The starting design was a 126-residue nanobody with no settled place on its target, a putative pterin-4-alpha-carbinolamine dehydratase from Chloroflexota: the model could not position it with confidence. All structures and binding effects described here were computed rather than measured.

Target sequence: MNETDLLNRHPVELPAGTPTLTPDAVEKMLPLVPGWDLADEGKGLHRRQRFADFVSAIAFVNRVAELAEVEQHHPDIHVTGYRWLDLDLSTHSIGGLSDNDFIMAAKINRLFDEAA

Starting nanobody: EVQLLESGGGLVQAGDSLRLSCAASGRTSSTYAFGWFRQAPGKEREFVAAITQTGGSTYYADSVKGRFTISRDNAKNTVYLQMNSLKPEDTAIYYCAALLVYLPLSEVGEEDFDYWGQGTQVTVSS

The predicted pose of the binder on its target:
């Protein structure tokens, strides 16, 4: 599986009781989403980005929000220090990471590339 | 902080190809955009190419479009500049630079880059 495979997929609703990704699966998928790190004791993905100013950070947040609404899988979004963006992804229905989180991380990475 | 180390420079003849490498160490380079700049003797440093944080977009100075290609390998924290059809006017010290702040790369100048390598000499003889 490669980055293009993630970009061509869409998050799907996962019922409670669905197993989270194994540590081995996570280790294989992390290189596909550069800039994202494991967080919350392996239960989440985290990315932090500095922006030039508050307006540019908020503009990017709005692009992430639009994507999340289309895909129906939403990151936690934090803007702190007026220009720092923290994004956190997790699949709350199963209490950890799923393919959905990696799919969204890859698509958010494309937003970073497009806005350049 | 990030440390950048260029390699692959040297003396070549006009028409030859050369590949520059820039190894990044320190904090993860996957959150940086990268650029290549060059400075010929007696001239100001000029922009050559830039690549976005994940490698999805690239930008080039008009003087190198179609001849140079910037690329990156995030797993190796390395940025490359493939230089084809080299000309004597490409002779310069080539610098790798990293940009932490998210900015439109089509509009960046050298003052926007946070970290710089020491440079590698490229000399193109006729």
């Amino acid at each position: 599986m490669n980055e293009t495979d993630l970009l061509n997929r869409h998050p799907v609703e996962l019922p409670a009781g669905t197993p989270t990704l194994t540590p081995d699966a996570v280790e294989k998928m992390l290189p596909l989403v550069p800039g994202w790190d494991l967080a919350d004791e392996g239960k989440g993905l985290h990315r932090r980005q500095r922006f030039a100013d508050f307006v540019s950070a908020i503009a990017f947040v709005n692009r992430v929000a639009e994507l999340a609404e289309v895909e129906q899988h939403h990151p936690d979004i934090h803007v702190t220090g007026y220009r720092w963006l923290d994004l956190d992804l997790s699949t709350h229905s199963i209490g950890g990471l799923s393919d959905n989180d990696f799919i969204m991380a890859a698509k958010i990475n494309r937003l970073f590339d497009e806005a350049a | 902080e990030v440390q950048l180390l260029e390699s692959g420079g040297g003396l070549v003849q006009a028409g030859d190809s050369l590949r520059l490498s820039c190894a990044a160490s320190g904090r993860t380079s996957s959150t940086y955009a990268f650029g290549w700049f060059r400075q010929a003797p007696g001239k100001e440093r000029e922009f050559v190419a830039a690549i976005t944080q994940t490698g999805g977009s690239t930008y080039y100075a008009d003087s190198v479009k179609g001849r140079f290609t910037i690329s990156r390998d995030n797993a190796k924290n390395t940025v490359y500049l493939q230089m084809n059809s080299l000309k004597p006017e490409d002779t310069a010290i080539y610098y790798c630079a990293a940009l932490l702040v998210y900015l439109p790369l089509s509009e960046v100048g050298e003052e926007d880059f946070d970290y710089w390598g020491q440079g590698t000499q490229v000399t193109v003889s006729s």

Residues are numbered sequentially along each chain, not by an antibody scheme. Each variant was made from the best design so far and compared with it.

With asparagine in place of Thr54 in the binder's CDR2, predicted binding worsened. Neither version had a reliable pose, so no contact could explain the difference. Thr54 stayed.

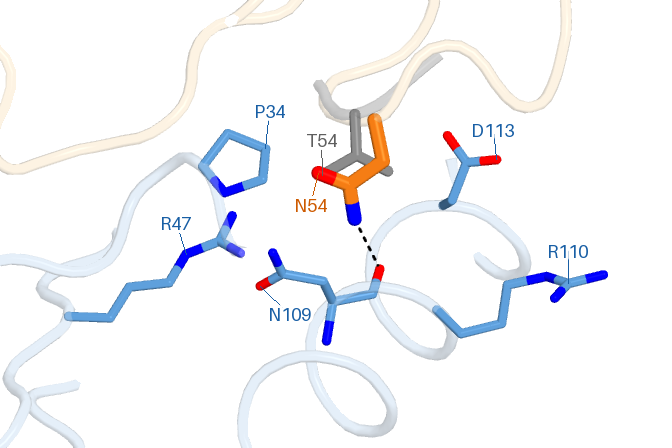
Asparagine in place of Thr54 near target Pro34, Arg47, Asn109 and Asp113, with the old side chain gray, the new one orange and target residues blue. These views use one predicted model apiece and draw its polar contacts as dashes; the discussion ignores those that don't recur across predictions.

The variant with glycine in place of Ser57, also in CDR2, brought no predicted gain or loss. The binder's placement was uncertain with or without the serine side chain, and the starting design remained the reference.

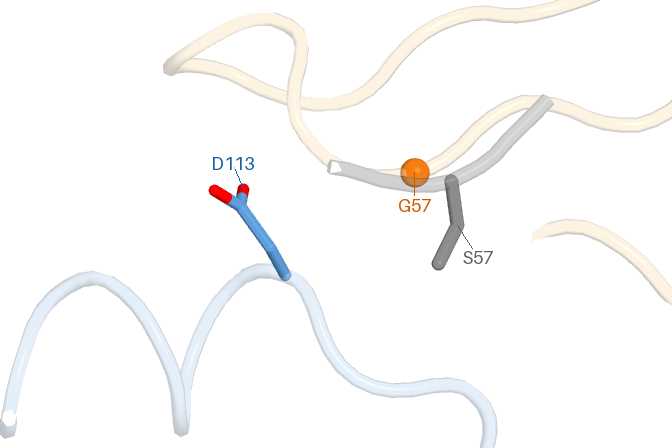
Glycine in place of Ser57, with target Asp113.

Glycine in place of Ser30, in CDR1, strengthened predicted binding. The binder now took a defined pose, in which the backbone of Gly30 hydrogen-bonded to target Arg47. Glycine allows backbone angles that other residues resist, which may have helped the loop fit. This became the best design so far.

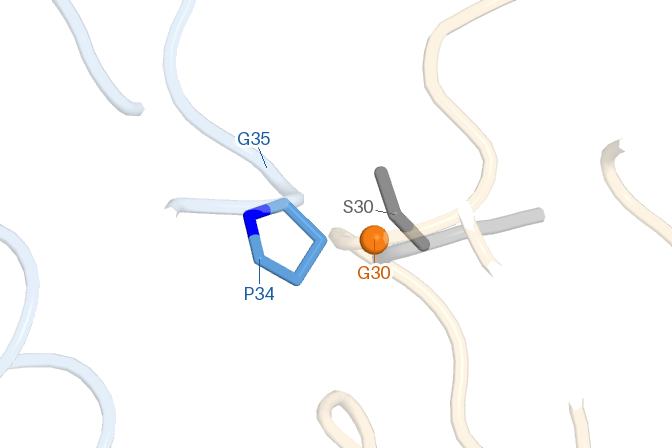
Glycine in place of Ser30, with target Pro34 and Gly35.

With arginine in place of Tyr102, in CDR3, the complex was predicted to form far less readily. The tyrosine had nestled against target Gln49, Phe51, Phe60 and Phe112 and hydrogen-bonded to the backbone of Leu111, Phe112 and Glu114, while its own backbone paired with that of Arg50. Arginine left no dependable pose, probably because a charge is costly to bury among phenylalanines. Tyr102 was retained.

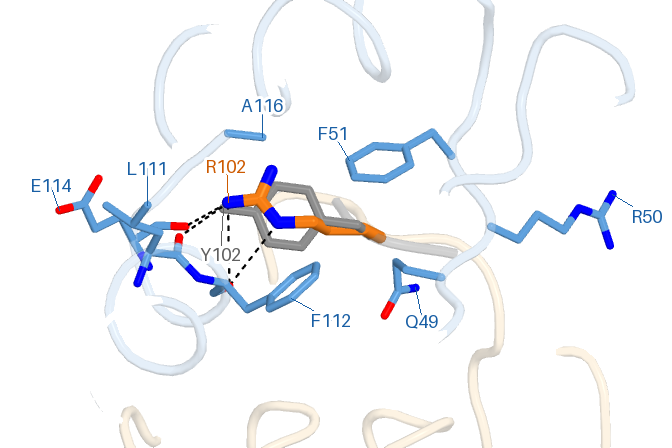
Arginine in place of Tyr102, with target Gln49, Arg50, Phe51 and Phe112 among the residues shown.

Alanine in place of Val101 diminished predicted binding. This CDR3 valine had rested against target Arg50, Phe51 and Ala52, where a strand runs into a loop, and with alanine the placement became uncertain. A lone methyl group probably covered too little of that surface, and the valine was kept.

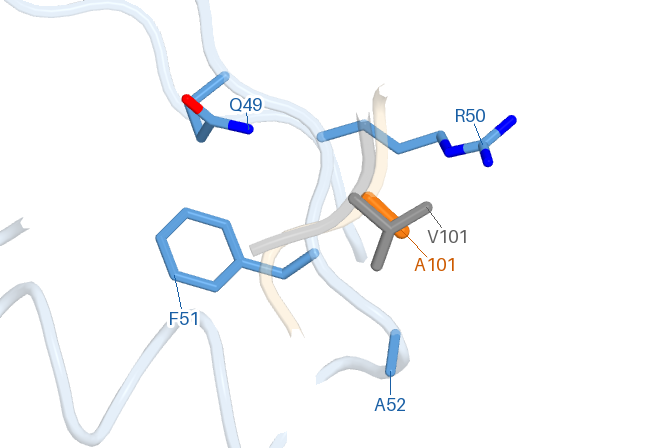
Alanine in place of Val101, with target Gln49, Arg50, Phe51 and Ala52.

For arginine in place of Gly56, in CDR2, the computed verdict was much worse binding. The glycine had only grazed target Asp113. Although arginine could in principle pair with that acid, the model no longer settled on a pose. The loop may have needed glycine's small size or flexibility, and the substitution was discarded.

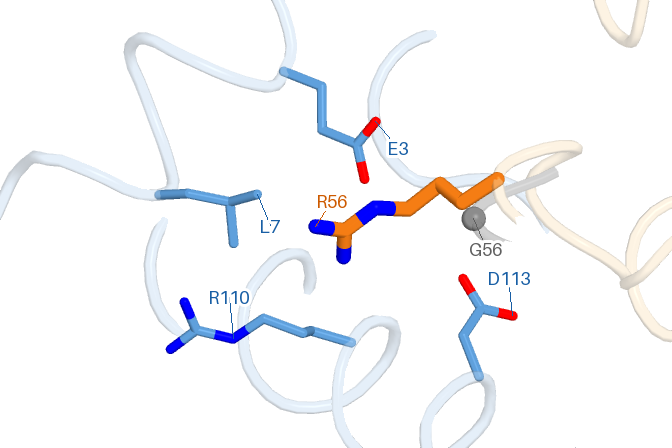
Arginine in place of Gly56, with target Glu3, Leu7, Arg110 and Asp113.

The variant with arginine in place of Leu100, in CDR3, was predicted to bind worse and was dropped. The backbone hydrogen bond to target Gln49 survived, but the side chain lay against Trp84, whereas leucine had lain against Arg50. Repulsion from the positive charge of Arg50 was a plausible cause.

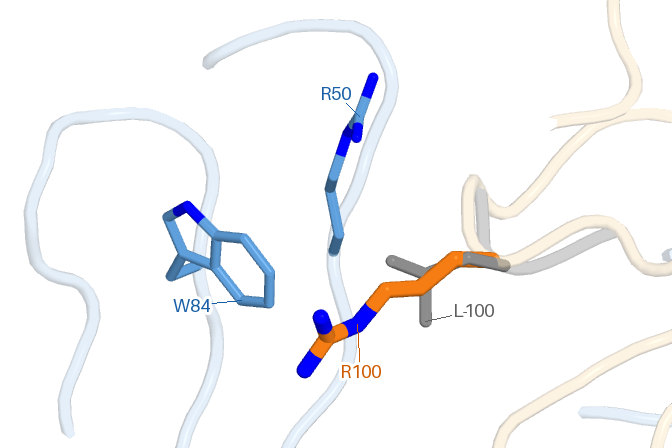
Arginine in place of Leu100, with target Arg50 and Trp84.

Asparagine in place of Ser57 left predicted binding about as it was. Serine had made only glancing contact with target Asp113, while asparagine hydrogen-bonded to its backbone, and binder Gln53 gained a hydrogen bond to target Gln49. Such bonds may do little more than replace bonds to water. Ser57 stayed.

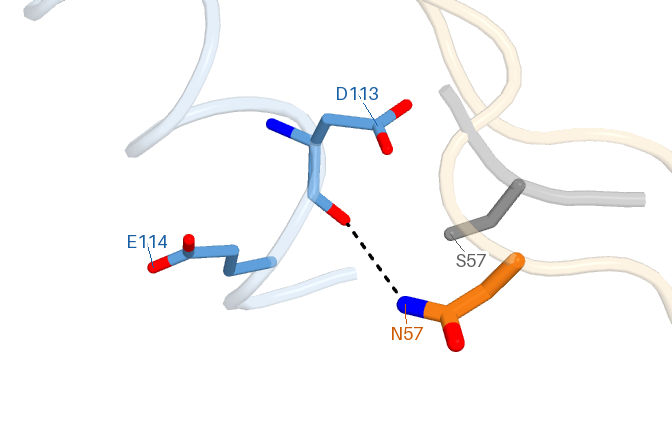
Asparagine in place of Ser57, with target Asp113 and Glu114.

With asparagine in place of Thr28, in CDR1, the complex was expected to form about as readily. Threonine had just brushed target Asp37. Asparagine packed against Gly35 and Asp37, hydrogen-bonding to Asp37 and to the backbone of Gly35. The extra contacts brought no evident benefit, and the substitution was not carried forward.

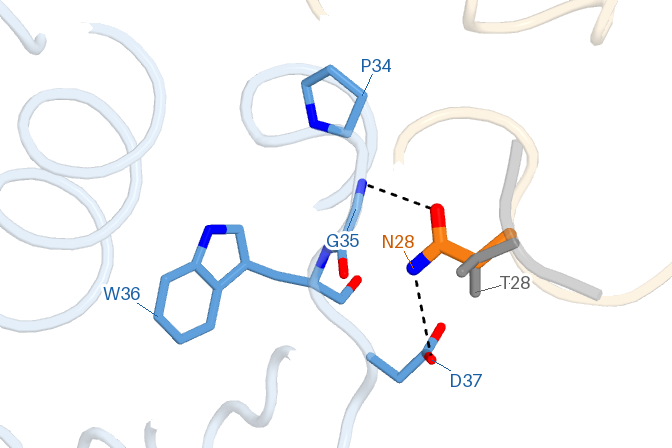
Asparagine in place of Thr28, with target Pro34, Gly35, Trp36 and Asp37.

Threonine in place of Tyr102 greatly diminished predicted binding. The tyrosine's packing and hydrogen bonds gave way to a complex that could not be reliably placed. Threonine holds its hydroxyl close to the backbone, where it may have faced the target's phenylalanines without a polar partner. The binder kept Tyr102.

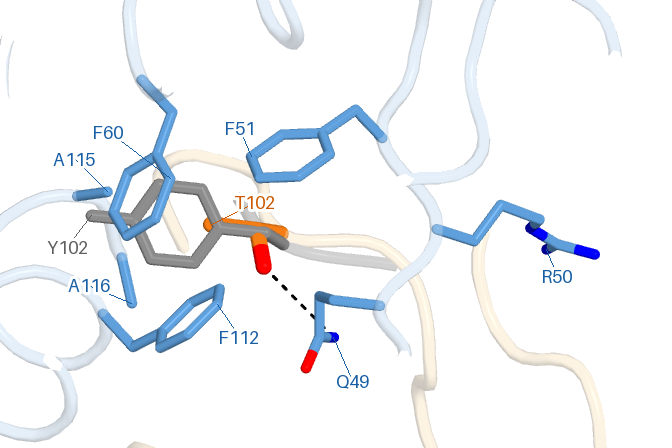
Threonine in place of Tyr102, with target Gln49, Phe51, Phe60 and Phe112 among the residues shown.

With asparagine in place of Leu103, in CDR3, predicted binding worsened sharply. The pose became uncertain even though leucine had scarcely met target Ala52. So slight a contact did not explain the loss; the leucine may instead have supported the shape of its own loop. It was left in place.

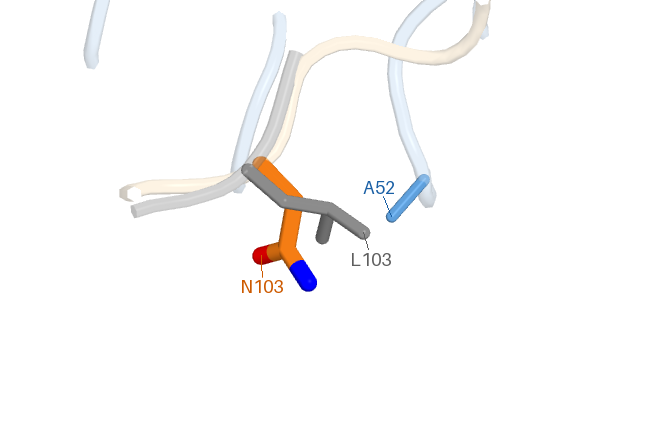
Asparagine in place of Leu103, with target Ala52.

The variant with phenylalanine in place of Gln53, in CDR2, was predicted to bind far better and became the best design so far. Glutamine had skimmed target Arg47, Gln49, Phe112 and Asp113, whereas the ring lay on Pro34 and Gly35. Proline and glycine offer a shallow surface that suits an aromatic face, a likely source of the gain.

Other contacts shifted too. Binder Tyr32 now packed against target Gln49 and Phe112 and hydrogen-bonded to the Phe112 backbone. Binder Leu100 lost its packing against target Arg50, and binder Tyr102 lost its bonds to the backbone of target Leu111 and Phe112.

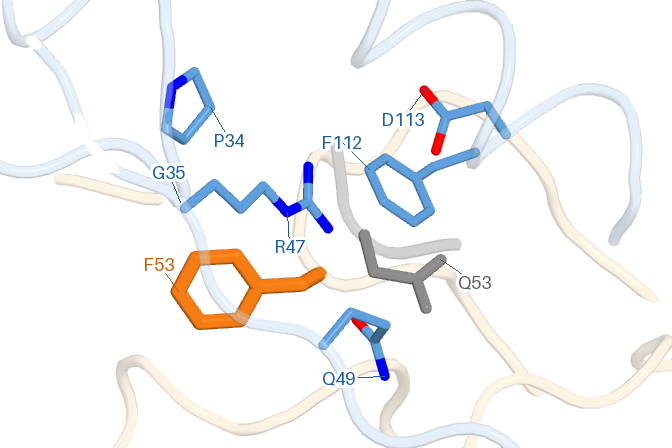
Phenylalanine in place of Gln53, with target Pro34, Gly35, Arg47, Gln49, Phe112 and Asp113.

Tryptophan in place of Tyr102 weakened predicted binding. Like tyrosine, it touched target Gln49, Phe51, Phe60, Phe112 and Ala115 and paired with the Arg50 backbone, and it added a hydrogen bond to the Phe112 backbone. However, binder Tyr32 lost its packing against Gln49, suggesting that the larger ring system crowded the interface. It was not adopted.

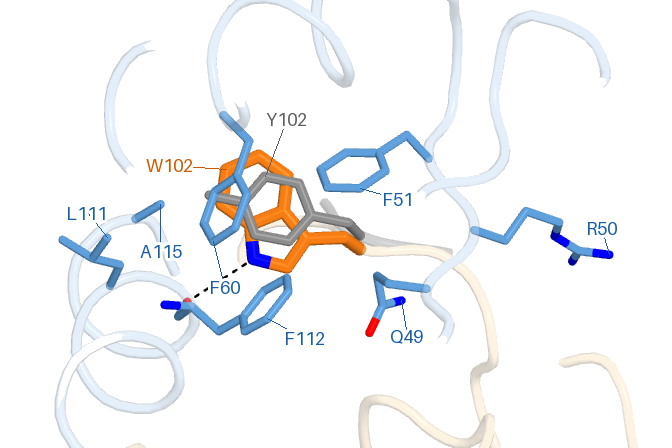
Tryptophan in place of Tyr102, with target Gln49, Phe51, Phe60, Phe112 and Ala115 among the residues shown.

With histidine in place of Phe53, the complex was predicted to form much less readily. Phenylalanine had covered target Pro34 and Gly35, while histidine gave no trustworthy pose. Its smaller, more polar ring was probably a poor match for that surface, so aromatic character alone seemed insufficient. Phe53 stayed.

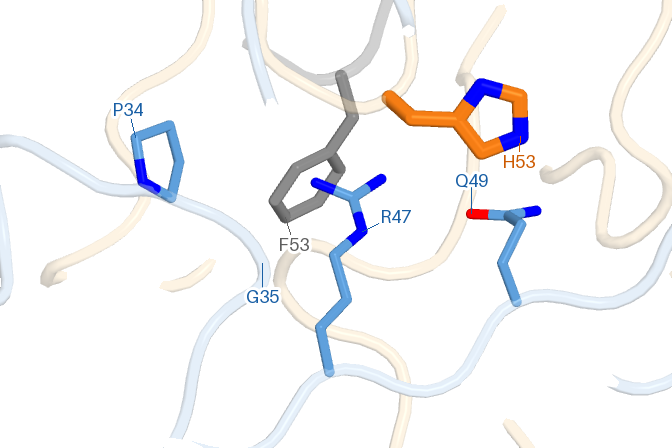
Histidine in place of Phe53, with target Pro34, Gly35, Arg47 and Gln49.

Phenylalanine in place of Tyr102 preserved predicted binding. The ring met the same target residues and the backbone still paired with Arg50, implying that the hydroxyl was dispensable in this design. Binder Thr54 gained packing against target Asp113, and binder Leu105 a backbone hydrogen bond with target Ala116, without a net advantage. The best design so far was unchanged.

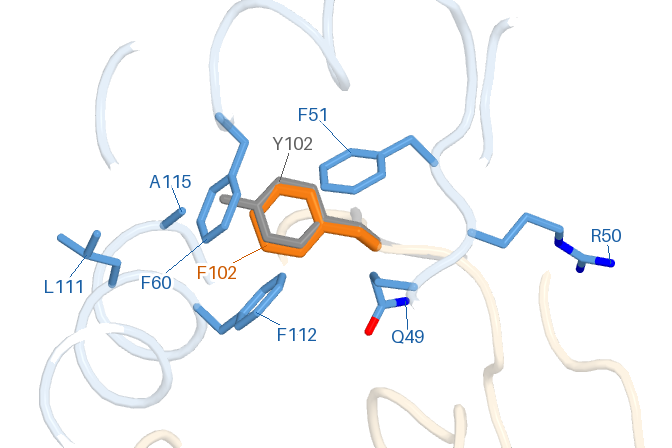
Phenylalanine in place of Tyr102, with target Gln49, Phe51, Phe60 and Phe112 among the residues shown.

With valine in place of Tyr102, predicted binding improved, and the substitution was carried forward. Valine no longer reached target Phe60 or Ala115, but kept the packing against Gln49, Phe51 and Phe112 and the backbone pairing with Arg50. Elsewhere, the backbone of binder Gly30 bonded to target Gln49, binder Tyr32 bonded to the backbone of target Ala116, and binder Thr52 packed against target Asp113.

A compact hydrophobic side chain may have let the neighboring loops settle closer. Threonine, nearly the same shape, had fared far worse, which pointed to polarity as its problem, although it was tried before Phe53 was present.

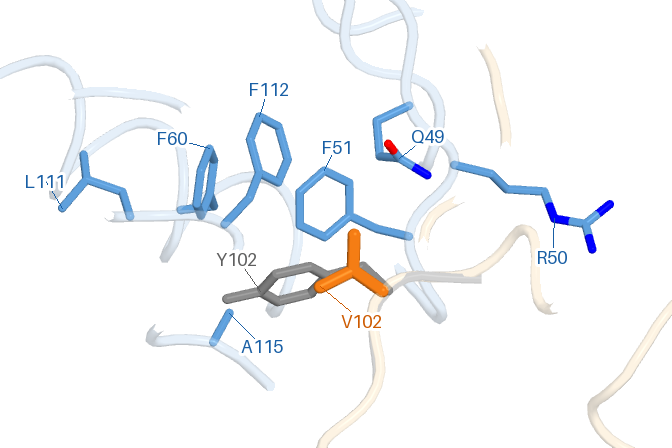
Valine in place of Tyr102, with target Gln49, Arg50, Phe51 and Phe112 among the residues shown.

The variant with glutamine in place of Leu100 showed no predicted gain or loss. Both residues hydrogen-bonded to target Gln49 through their backbone, which fitted a position that tolerated a neutral polar side chain, though it had earlier disfavored arginine. Leu100 remained.

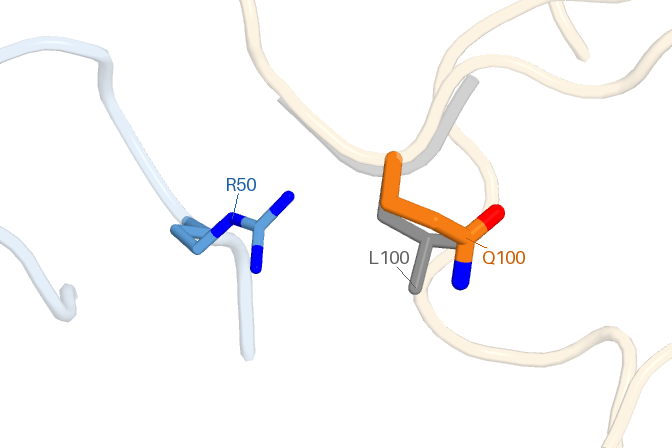
Glutamine in place of Leu100, with target Arg50.

Tryptophan in place of Phe53 left predicted binding essentially as it was. It still lay against target Pro34, though no longer against Gly35. A large, mostly nonpolar ring on the proline appeared to be enough, and Phe53 was retained.

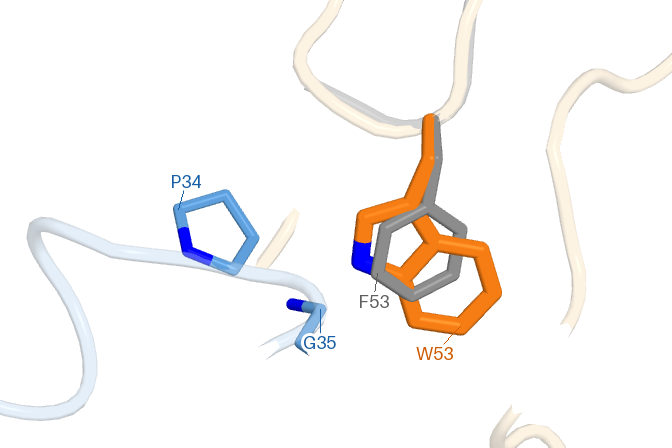
Tryptophan in place of Phe53, with target Pro34 and Gly35.

The best design overall carried glycine in place of Ser30, phenylalanine in place of Gln53 and valine in place of Tyr102. It was predicted to bind far better than the starting nanobody, with a confidently modelled interface.

Final sequence: EVQLLESGGGLVQAGDSLRLSCAASGRTSGTYAFGWFRQAPGKEREFVAAITFTGGSTYYADSVKGRFTISRDNAKNTVYLQMNSLKPEDTAIYYCAALLVVLPLSEVGEEDFDYWGQGTQVTVSS

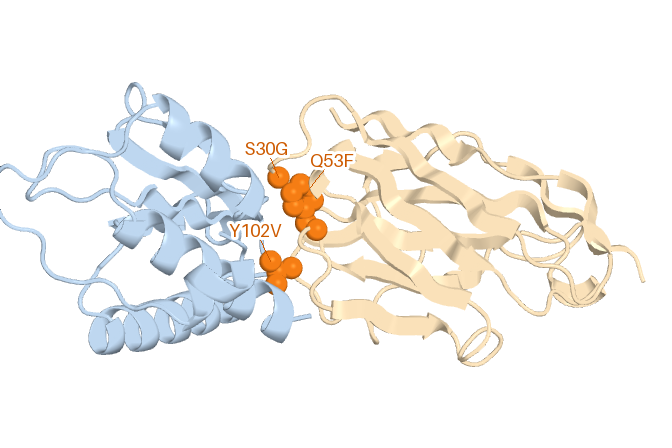
The whole final complex, with the target pale blue, the binder pale orange and the side chains that differ from the start as orange spheres.

On this target, the predictions favored a binder whose CDR3 ran along Gln49 to Ala52. Binder Leu100 and Val102 supplied backbone hydrogen bonds to target Gln49 and Arg50, Val101 covered target Arg50 to Ala52, and binder Asp114 formed a salt bridge with Arg50. Position 102, against target Phe51 and Phe112, favored a hydrophobic side chain, with valine ahead of tyrosine or phenylalanine. Position 53 favored phenylalanine or tryptophan over target Pro34, and glycine was preferred to serine at position 30.

Around these, binder Tyr32 packed against target Gln49, Phe112 and Ala116, and binder Thr52, Thr54 and Ser57 hydrogen-bonded to target Asp113. Binder Leu105 met target Ala116, and the binder's framework residue Asn74 touched target Pro34. Most of these supporting positions were never varied.

The predictions disfavored arginine at binder positions 56, 100 and 102, threonine or tryptophan at 102, histidine at 53, alanine at 101, and asparagine at 54 or 103. Extra hydrogen bonds from positions 28 and 57 brought no gain. What they favored most was well-sized nonpolar side chains on the target's Pro34 and its phenylalanines, with the backbone pairing to Arg50 kept intact.